# Mutating a minibinder against a bacterial riboflavin biosynthesis protein

Target, a bacterial riboflavin biosynthesis protein: MQTGSDARSGSSGNAGLHLPVTVGKHPHLDGSVALTIGNFDGVHLGHRALVERCRSCVGSGGKVVALAFHPHAMVTLNPEHAPEQIEPFAVRRQRLLALGADEVIELTPTAELLSQSPQSFVDHLVDTYQPGVIVEGHDFHFGKRRAGTPTVLRELAGLRGVEVEIVRPVEVSLTDQSIVTASSTMTRWLLQRGRVRDAAFVLGRMHELVGQVVKGDQIGRSIGFRTANVGTESMLPRDGVYGAVVTLPDGARVGGAVNIGGRPTVQGTDRRAEVHLIDLDGAPLTLLGDLPEYGWPITVGLVGWVRDQVKFDSVEMLSGQLGRDVKRVAGMVGPLMKQATQGATG

Starting minibinder: MDEELLKEFKEIFGFAYEALDSEDIEESYQIMKMALKELGLEITKEQFEKLKESYDEFYGEDEDVFKNSEEMAKYFLKIILEILEKEEE

The two are predicted to dock like this:
């Protein structure tokens, strides 16, 4: 089992980011440890607020530690209703580090852990991480039967000389003018409805399919497009066709028309992501340098929904529709790809 | 119970369950409202709070009332419809 002392050391390059007026509220915490605990699935804007508050509390000389549950506790408690993960844990960890966490520690929610009393849980955190402050959302609950509330956390941590900061939810505006709370559940809701642009507002970034190119059908090559079949543990959005920015192993960015759909199998339906690669002008990419046909890493950033899936009776009909899709995608992602290409070293 | 409505509710039940199980009342209401609207149902915040109270009371009494998620979905849809019907009177 992973130990707390085995955490990989990160260094903060965020000197000076914590100079705002709020520094005066916590002078006694400067240089100490801030601890935040959660699932962090999606690392959405609400999670960003937690990490930023941790840094604000302890300053550039302090240490921000994120304890991330993986898998989701519901996998243990009620697996039939466990939510689908938004992204692989390795990606989640990397995003938390990029936000300014110095360490990300995976915490497996075993039955034993989930049955701890609130006092036992808090005592363990304090003994292990020696935090000066614990930073959580107002909805944070812990311990057996979720008896640990933010009020209980403040009481128990206070007995140990540890402060608690409660962070307010982050609200975002969606394309339909509604205002929603940034959350993992809202992200999954939006993705399942193909609303990837709105999910990006909640996440603070495009939703990305992170994975590897796997062997698949070669129909796309016969119609002039280089096709990448993406094997990913990232959550697939609603079936349909999407415009995307695709990041290749050398860091180069290209466009993609992404088809998300199910295929019948012996065991049922298997959902897949197929990416038809395009250049900035919407032409098919036919050459990818020295990349092999499959087995290489790919990141597909979803920009917007294009259309529903359609079955085609012929290769000619498929080719015609892909040509129309590519034109829409080029218009959708062209400015983004031009900026990224100019900055890339290829 | 309307079989078509139950079928549709089962498709959004995971979100409804997360909303009822959540301690973030405002976010939970947002999710429940959006989920039920897809079924043609309108829920107010007051009605959601009554639904949440029923959920919390239910879970405080018995750990293993349901054998599977289908039974749970039927139960909660029943309670939702009862709350919506009472408020119309």
């Amino acid at each position: 089992m992973q130990t707390g002392s085995d955490a990989r050391s990160g260094s903060s390059g965020n000197a000076g980011l914590h100079l705002p007026v709020t520094v005066g509220k916590h002078p006694h915490l400067d240089g100490s440890v801030a601890l935040t605990i959660g699932n962090f699935d999606g690392v959405h804007l609400g999670h960003r607020a937690l990490v930023e508050r941790c840094r604000s509390c302890v300053g550039s000389g302090g240490k921000v530690v994120a304890l991330a549950f993986h898998p989701h506790a519901m996998v243990t408690l009620n697996p039939e209703h466990a939510p689908e993960q938004i992204e692989p844990f390795a990606v989640r960890r990397q995003r938390l580090l990029a936000l300014g966490a110095d360490e990300v520690i995976e915490l497996t929610p075993t039955a034993e852990l989930l049955s701890q009393s609130p006092q036992s849980f808090v005592d363990h955190l304090v003994d292990t991480y020696q935090p000066g402050v614990i930073v959580e959302g107002h909805d944070f609950h812990f311990g057996k039967r979720r008896a640990g509330t933010p009020t209980v956390l403040r009481e128990l941590a206070g007995l140990r000389g540890v402060e608690v900061e409660i962070v307010r939810p982050v609200e975002v505006s969606l394309t339909d003018q509604s205002i929603v709370t940034a959350s993992s559940t809202m992200t999954r809701w939006l993705l399942q409805r193909g609303r990837v642009r709105d999910a990006a507002f909640v996440l603070g970034r495009m939703h990305e399919l992170v994975g590897q190119v796997v062997k698949g059908d070669q129909i796309g090559r016969s119609i002039g497009f280089r096709t990448a079949n993406v094997g990913t543990e990232s959550m697939l959005p609603r079936d349909g066709v999407y415009g995307a920015v695709v990041t290749l192993p050398d860091g180069a960015r290209v466009g993609g028309a992404v088809n998300i759909g199910g295929r019948p199998t012996v065991q049922g339906t298997d959902r897949r992501a197929e990416v038809h690669l395009i250049d900035l002008d919407g032409a098919p990419l036919t050459l990818l340098g020295d990349l092999p046909e499959y087995g290489w890493p790919i990141t597909v950033g979803l920009v917007g929904w294009v259309r529903d899936q359609v079955k085609f009776d012929s290769v000619e009909m498929l080719s015609g529709q892909l040509g129309r899709d590519v034109k829409r995608v080029a218009g959708m992602v062209g400015p983004l790809m031009k900026q990224a290409t100019q900055g890339a070293t290829g | 119970m309307d079989e078509e409505l139950l079928k549709e509710f089962k498709e959004i039940f995971g979100f409804a369950y997360e909303a009822l199980d959540s301690e973030d009342i405002e976010e939970s209401y947002q999710i429940m409202k959006m989920a039920l609207k897809e079924l043609g149902l309108e829920i107010t915040k007051e009605q959601f709070e009554k639904l949440k109270e029923s959920y919390d009371e239910f879970y405080g009494e018995d750990e293993d009332v349901f054998k599977n998620s289908e039974e749970m979905a039927k139960y909660f849809l029943k309670i939702i419809l009862e709350i919506l019907e009472k408020e119309e009177e």

All structures and binding effects here were predicted by computation, not measured in experiments.

## Round 1: E18->Y

With E18->Y, predicted affinity fell sharply, and the starting design remained the current lead. In the binder's first helix, E18 had formed a hydrogen bond with target T185 and a salt bridge with target R188. The variant could not be placed reliably, but a bulky, uncharged ring probably could not replace that pairing.

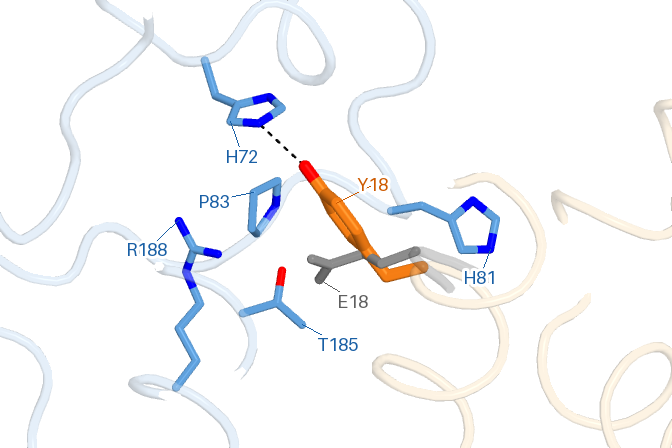
E18->Y near target T185 and R188, with the old side chain gray, the new one orange and target residues blue. Only one of the repeated predictions is pictured each time, with dashes for its possible hydrogen bonds; the description keeps to bonds found in a majority of the models.

## Round 2: D24->T

D24->T weakened the modelled interaction and was dropped. The binder's loop aspartate had hydrogen-bonded to target H138 while lying against target D139. Threonine kept only the D139 contact, suggesting that the hydrogen bond was worth more than relief from a neighbouring negative charge.

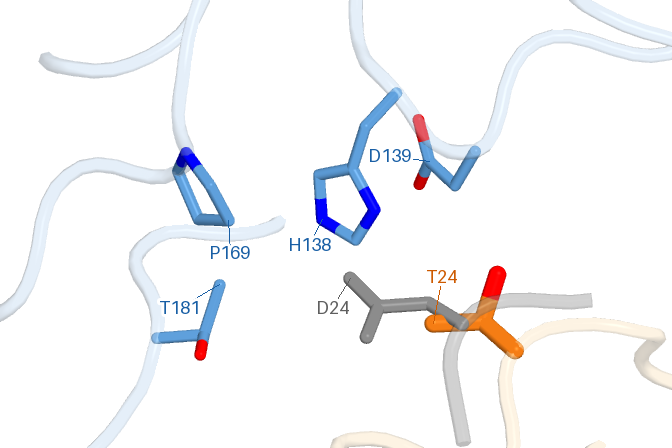
D24->T beside target H138 and D139.

## Round 3: F13->M + Q30->G + E38->K

Predicted affinity dropped steeply under F13->M + Q30->G + E38->K, so none was kept. Binder F13 had touched target H81, Q30 had hydrogen-bonded to the backbone of target T181, and E38 had rested on target W189 while pairing with R193. A lysine facing that arginine could be repulsive, but no dependable binding arrangement emerged, and no single mutation could be blamed.

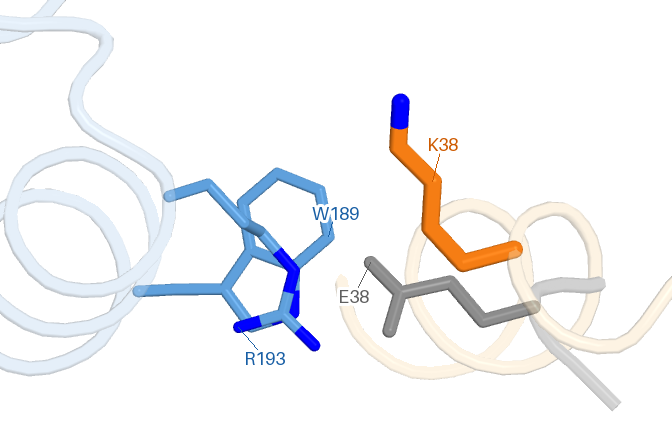
E38->K near target W189 and R193.

## Round 4: I12->Q

I12->Q made the modelled interaction much weaker and was discarded. In the first helix, isoleucine had only grazed target R193, whereas glutamine hydrogen-bonded to both W189 and R193. However, binder F15, A35 and S69 lost contact with target T185, W189 and H81, respectively. The new bonds apparently did not repay the disturbed packing.

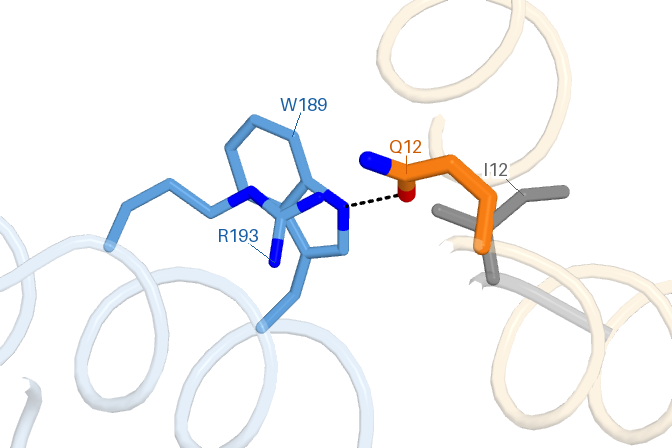
I12->Q beside target W189 and R193.

## Round 5: F15->I

Predicted affinity rose with F15->I, which became the current lead. Like phenylalanine, this first-helix isoleucine lay against target R188, W189 and Q192, although it no longer reached T185. Binder I12 now met target W189, E18 settled against T185, and M72 reached H81. Binder F13, Y17 and S69 each gave up an interaction, but the smaller hydrophobic side chain may have let the helix seat better overall.

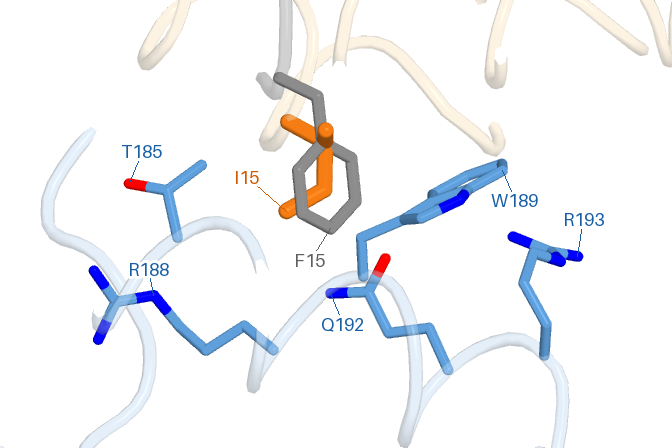
F15->I among target T185, R188, W189 and Q192.

## Round 6: I12->Q

Tried on the new lead, I12->Q again lowered predicted affinity greatly and was rejected. Glutamine exchanged isoleucine's nonpolar contact with target W189 for a hydrogen bond, and binder A35 and E38 both lost touch with that tryptophan. In both backgrounds, a polar residue here seemed to unsettle the packing around the ring.

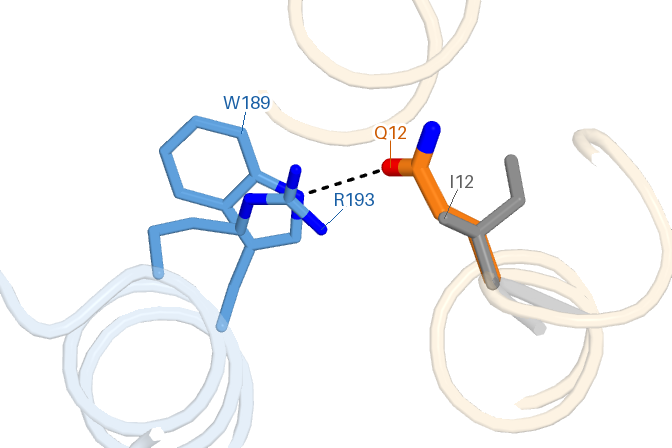
I12->Q next to target W189 and R193.

## Round 7: A35->K

The modelled interaction became far weaker with A35->K, leaving the lead unchanged. Alanine in the binder's second helix had sat against target W189. The variant's position was uncertain, but burying a charge beside that ring, near the positive target R193, was plausibly costly.

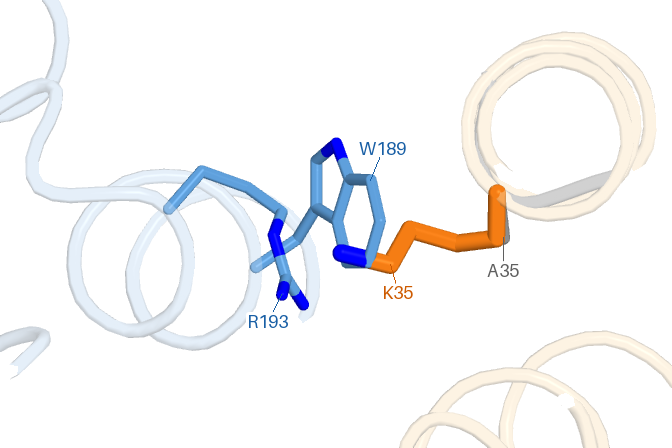
A35->K near target W189 and R193, with the variant overlaid on the earlier design's pose.

## Round 8: D21->Y

D21->Y left predicted affinity about the same and was not adopted. At the end of the first helix, tyrosine lost aspartate's salt bridge to target R146 but preserved the backbone hydrogen bond to it. The ring lay against target M74 and R146, while binder Y17 gained contacts with M74 and N78. These additions may have offset the missing charge pair.

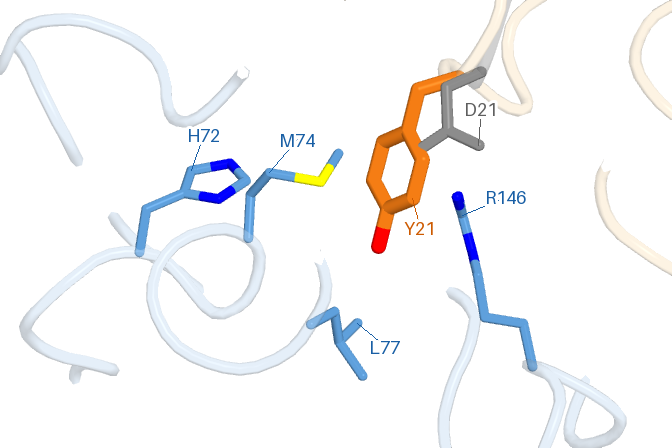
D21->Y near target M74 and R146.

## Round 9: M34->F

M34->F gave a weaker modelled interaction, so methionine stayed. Phenylalanine kept this second-helix position's contacts with target M186 and W189 and added V180, but binder I12 came away from W189. The rigid ring perhaps fitted the shared hydrophobic patch less well than flexible methionine.

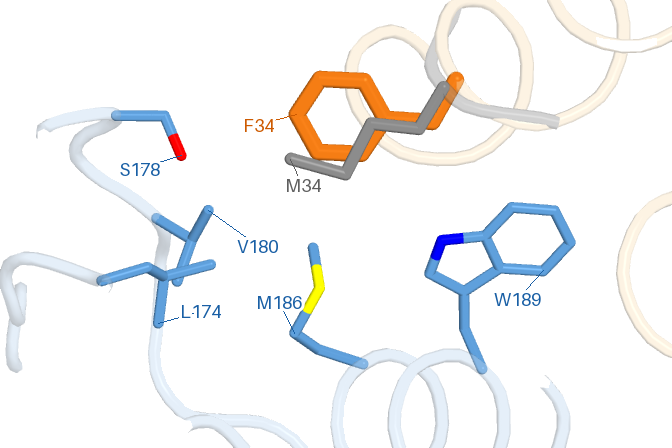
M34->F among target V180, M186 and W189.

## Round 10: E27->L

A large fall in predicted affinity ruled out E27->L. Early in the second helix, glutamate had touched target T181 and hydrogen-bonded to S183. Leucine merely rested against S183, and binder M72 also lost target H81. This hydroxyl-bearing surface appeared to need a polar partner.

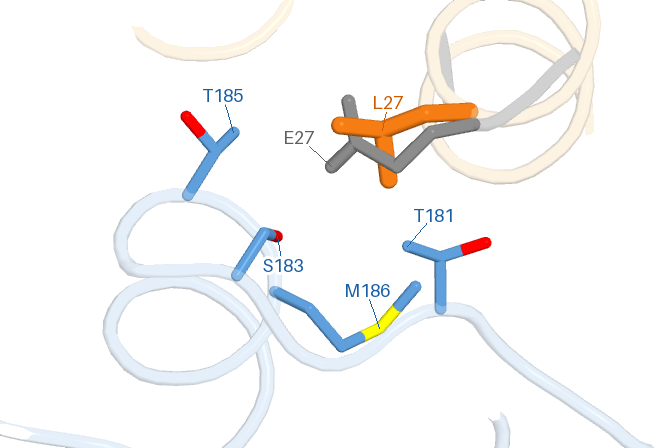
E27->L beside target T181 and S183.

## Round 11: Y17->E

Y17->E weakened the modelled interaction markedly and was set aside. The first-helix tyrosine had leaned on target H81. Glutamate kept contact and even added a hydrogen bond, but binder E18 lost target P83. A broad aromatic surface probably suited this spot better than a carboxylate, which is costly to remove from water.

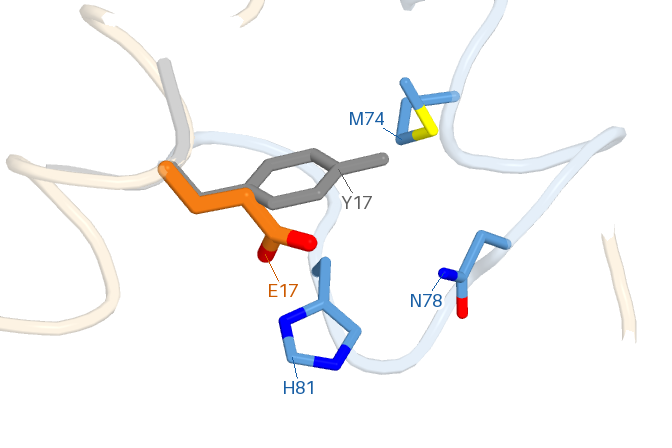
Y17->E near target M74, N78 and H81.

## Round 12: E61->I

Predicted affinity was essentially unchanged by E61->I, and the lead was retained. Glutamate in the third helix had only brushed target R145, and isoleucine made no lasting contact. A few contacts shifted elsewhere, but this position seemed peripheral.

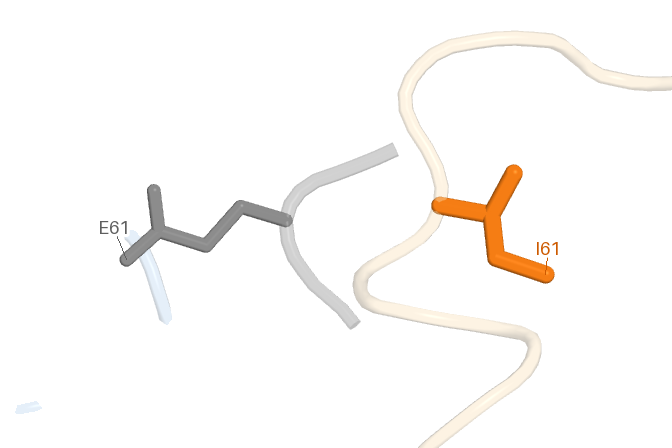
E61->I, with the old binder overlaid on the new pose and no target residue close enough to draw.

## Round 13: D21->P

With D21->P, the modelled interaction grew much weaker, and the mutation was abandoned. Proline lost both the salt bridge and the backbone hydrogen bond to target R146. Since tyrosine had been tolerated without the salt bridge, the likelier causes were proline's constraint on the backbone and its lack of replacement contacts.

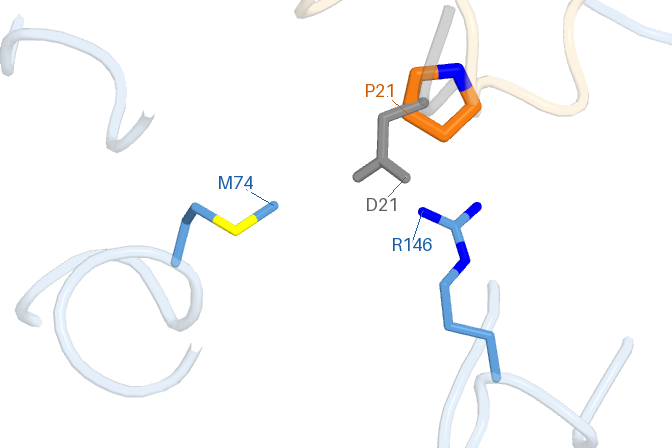
D21->P near target M74 and R146.

## Round 14: S69->M

S69->M strengthened the modelled interaction and joined F15->I in the current lead. Serine in the fifth helix had hardly reached target E80 and H81. Methionine lay against H81, its longer nonpolar side chain presumably filling a gap at this edge of the interface.

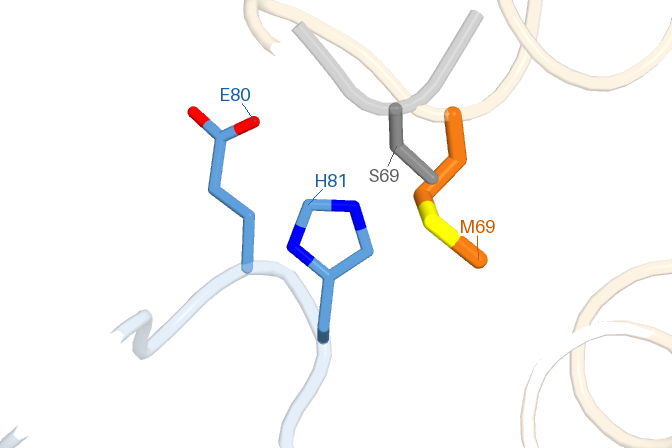
S69->M beside target E80 and H81.

## Round 15: I12->Q + I31->V + M72->I

The combination I12->Q + I31->V + M72->I cut predicted affinity sharply and was not kept. Binder Q12 again hydrogen-bonded to target W189, V31 preserved the contacts with T185 and M186, and I72 lost methionine's hold on H81. Binder D24 also lost its hydrogen bond to target H138. Given its earlier results, I12->Q was a likely contributor, but the other mutations were never tested alone.

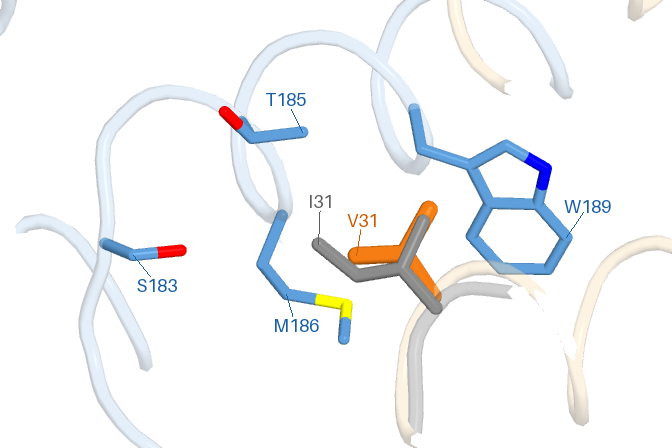
I31->V near target T185 and M186.

## Round 16: S22->M + A35->I + E49->K

Predicted affinity climbed with S22->M + A35->I + E49->K, and all three entered the current lead. In the binder's loop, M22 reached target T185, where serine had made no stable contact. I35 offered target W189 more nonpolar surface than alanine had, while position 49 stayed off the interface. Binder Q30 also gained contact with target V180 and a hydrogen bond to the I179 backbone. Added hydrophobic contact was a plausible explanation, although the individual contributions could not be separated.

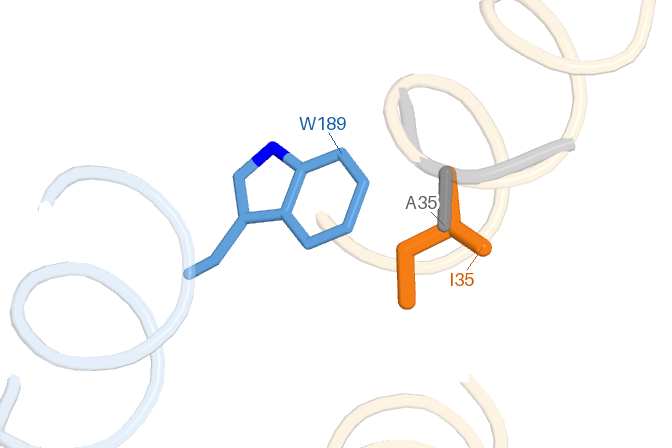
A35->I against target W189.

## Round 17: I12->H + E23->G + I31->S

I12->H + E23->G + I31->S left the modelled interaction far weaker, and the lead stood. Binder I12 had touched target W189, and I31 had covered T185 and M186. E23 had lain against target H141 and formed a salt bridge with R146. No reliable complex was predicted, perhaps because hydrophobic contacts and a charge pair were given up together.

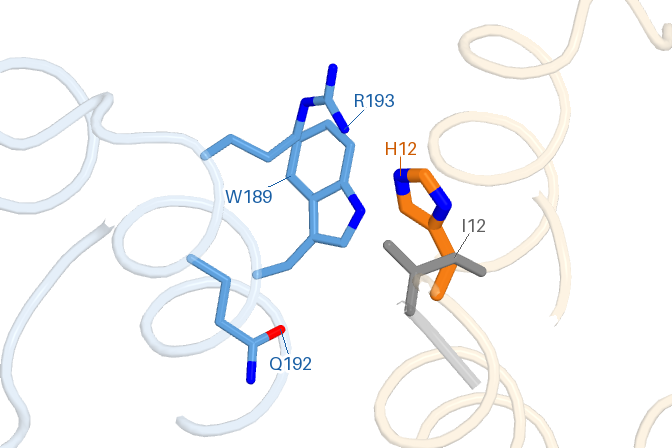
I12->H near target W189, Q192 and R193.

## The final design

The best design came from round 16 and carried F15->I + S22->M + A35->I + E49->K + S69->M. Its interface was modelled with confidence, and its predicted affinity was far above the starting design's.

Final sequence: MDEELLKEFKEIFGIAYEALDMEDIEESYQIMKMILKELGLEITKEQFKKLKESYDEFYGEDEDVFKNMEEMAKYFLKIILEILEKEEE

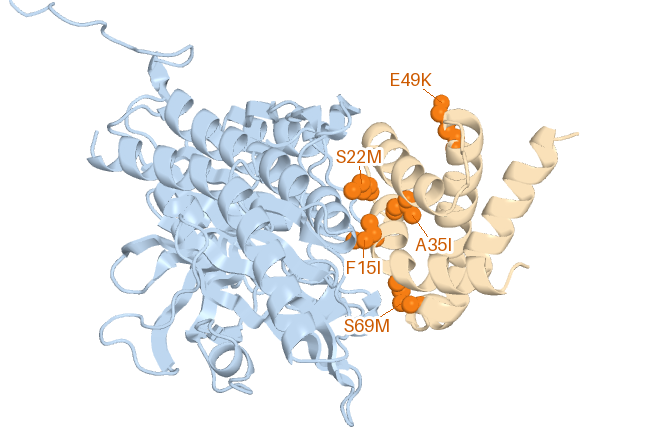
The final complex, with the target pale blue, the binder pale orange and side chains that differ from the start as orange spheres.

## What the predictions favor against this target

The predictions favor nonpolar, non-aromatic side chains along the target helix bearing T185, M186 and W189: isoleucine at binder positions 12, 15, 31 and 35, and methionine at 34, with M22 alongside. Target H81 anchors a second patch, served by binder Y17, M69 and M72.

Around these patches, they favor keeping the polar pairs: binder E18 with target T185 and R188, D24 with H138, and E27 with S183. Binder E23 with target R146, E38 with R193, and Q30 with the target backbone also persisted, though none was tested alone. Binder position 21 accepts aspartate or tyrosine, both preserving the backbone hydrogen bond to target R146.

The predictions disfavor glutamine at binder position 12, lysine at 35, phenylalanine at 15 or 34, glutamate at 17 and proline at 21. Extra hydrogen bonds near target W189 or H81 did not raise predicted affinity when they came at the expense of packing.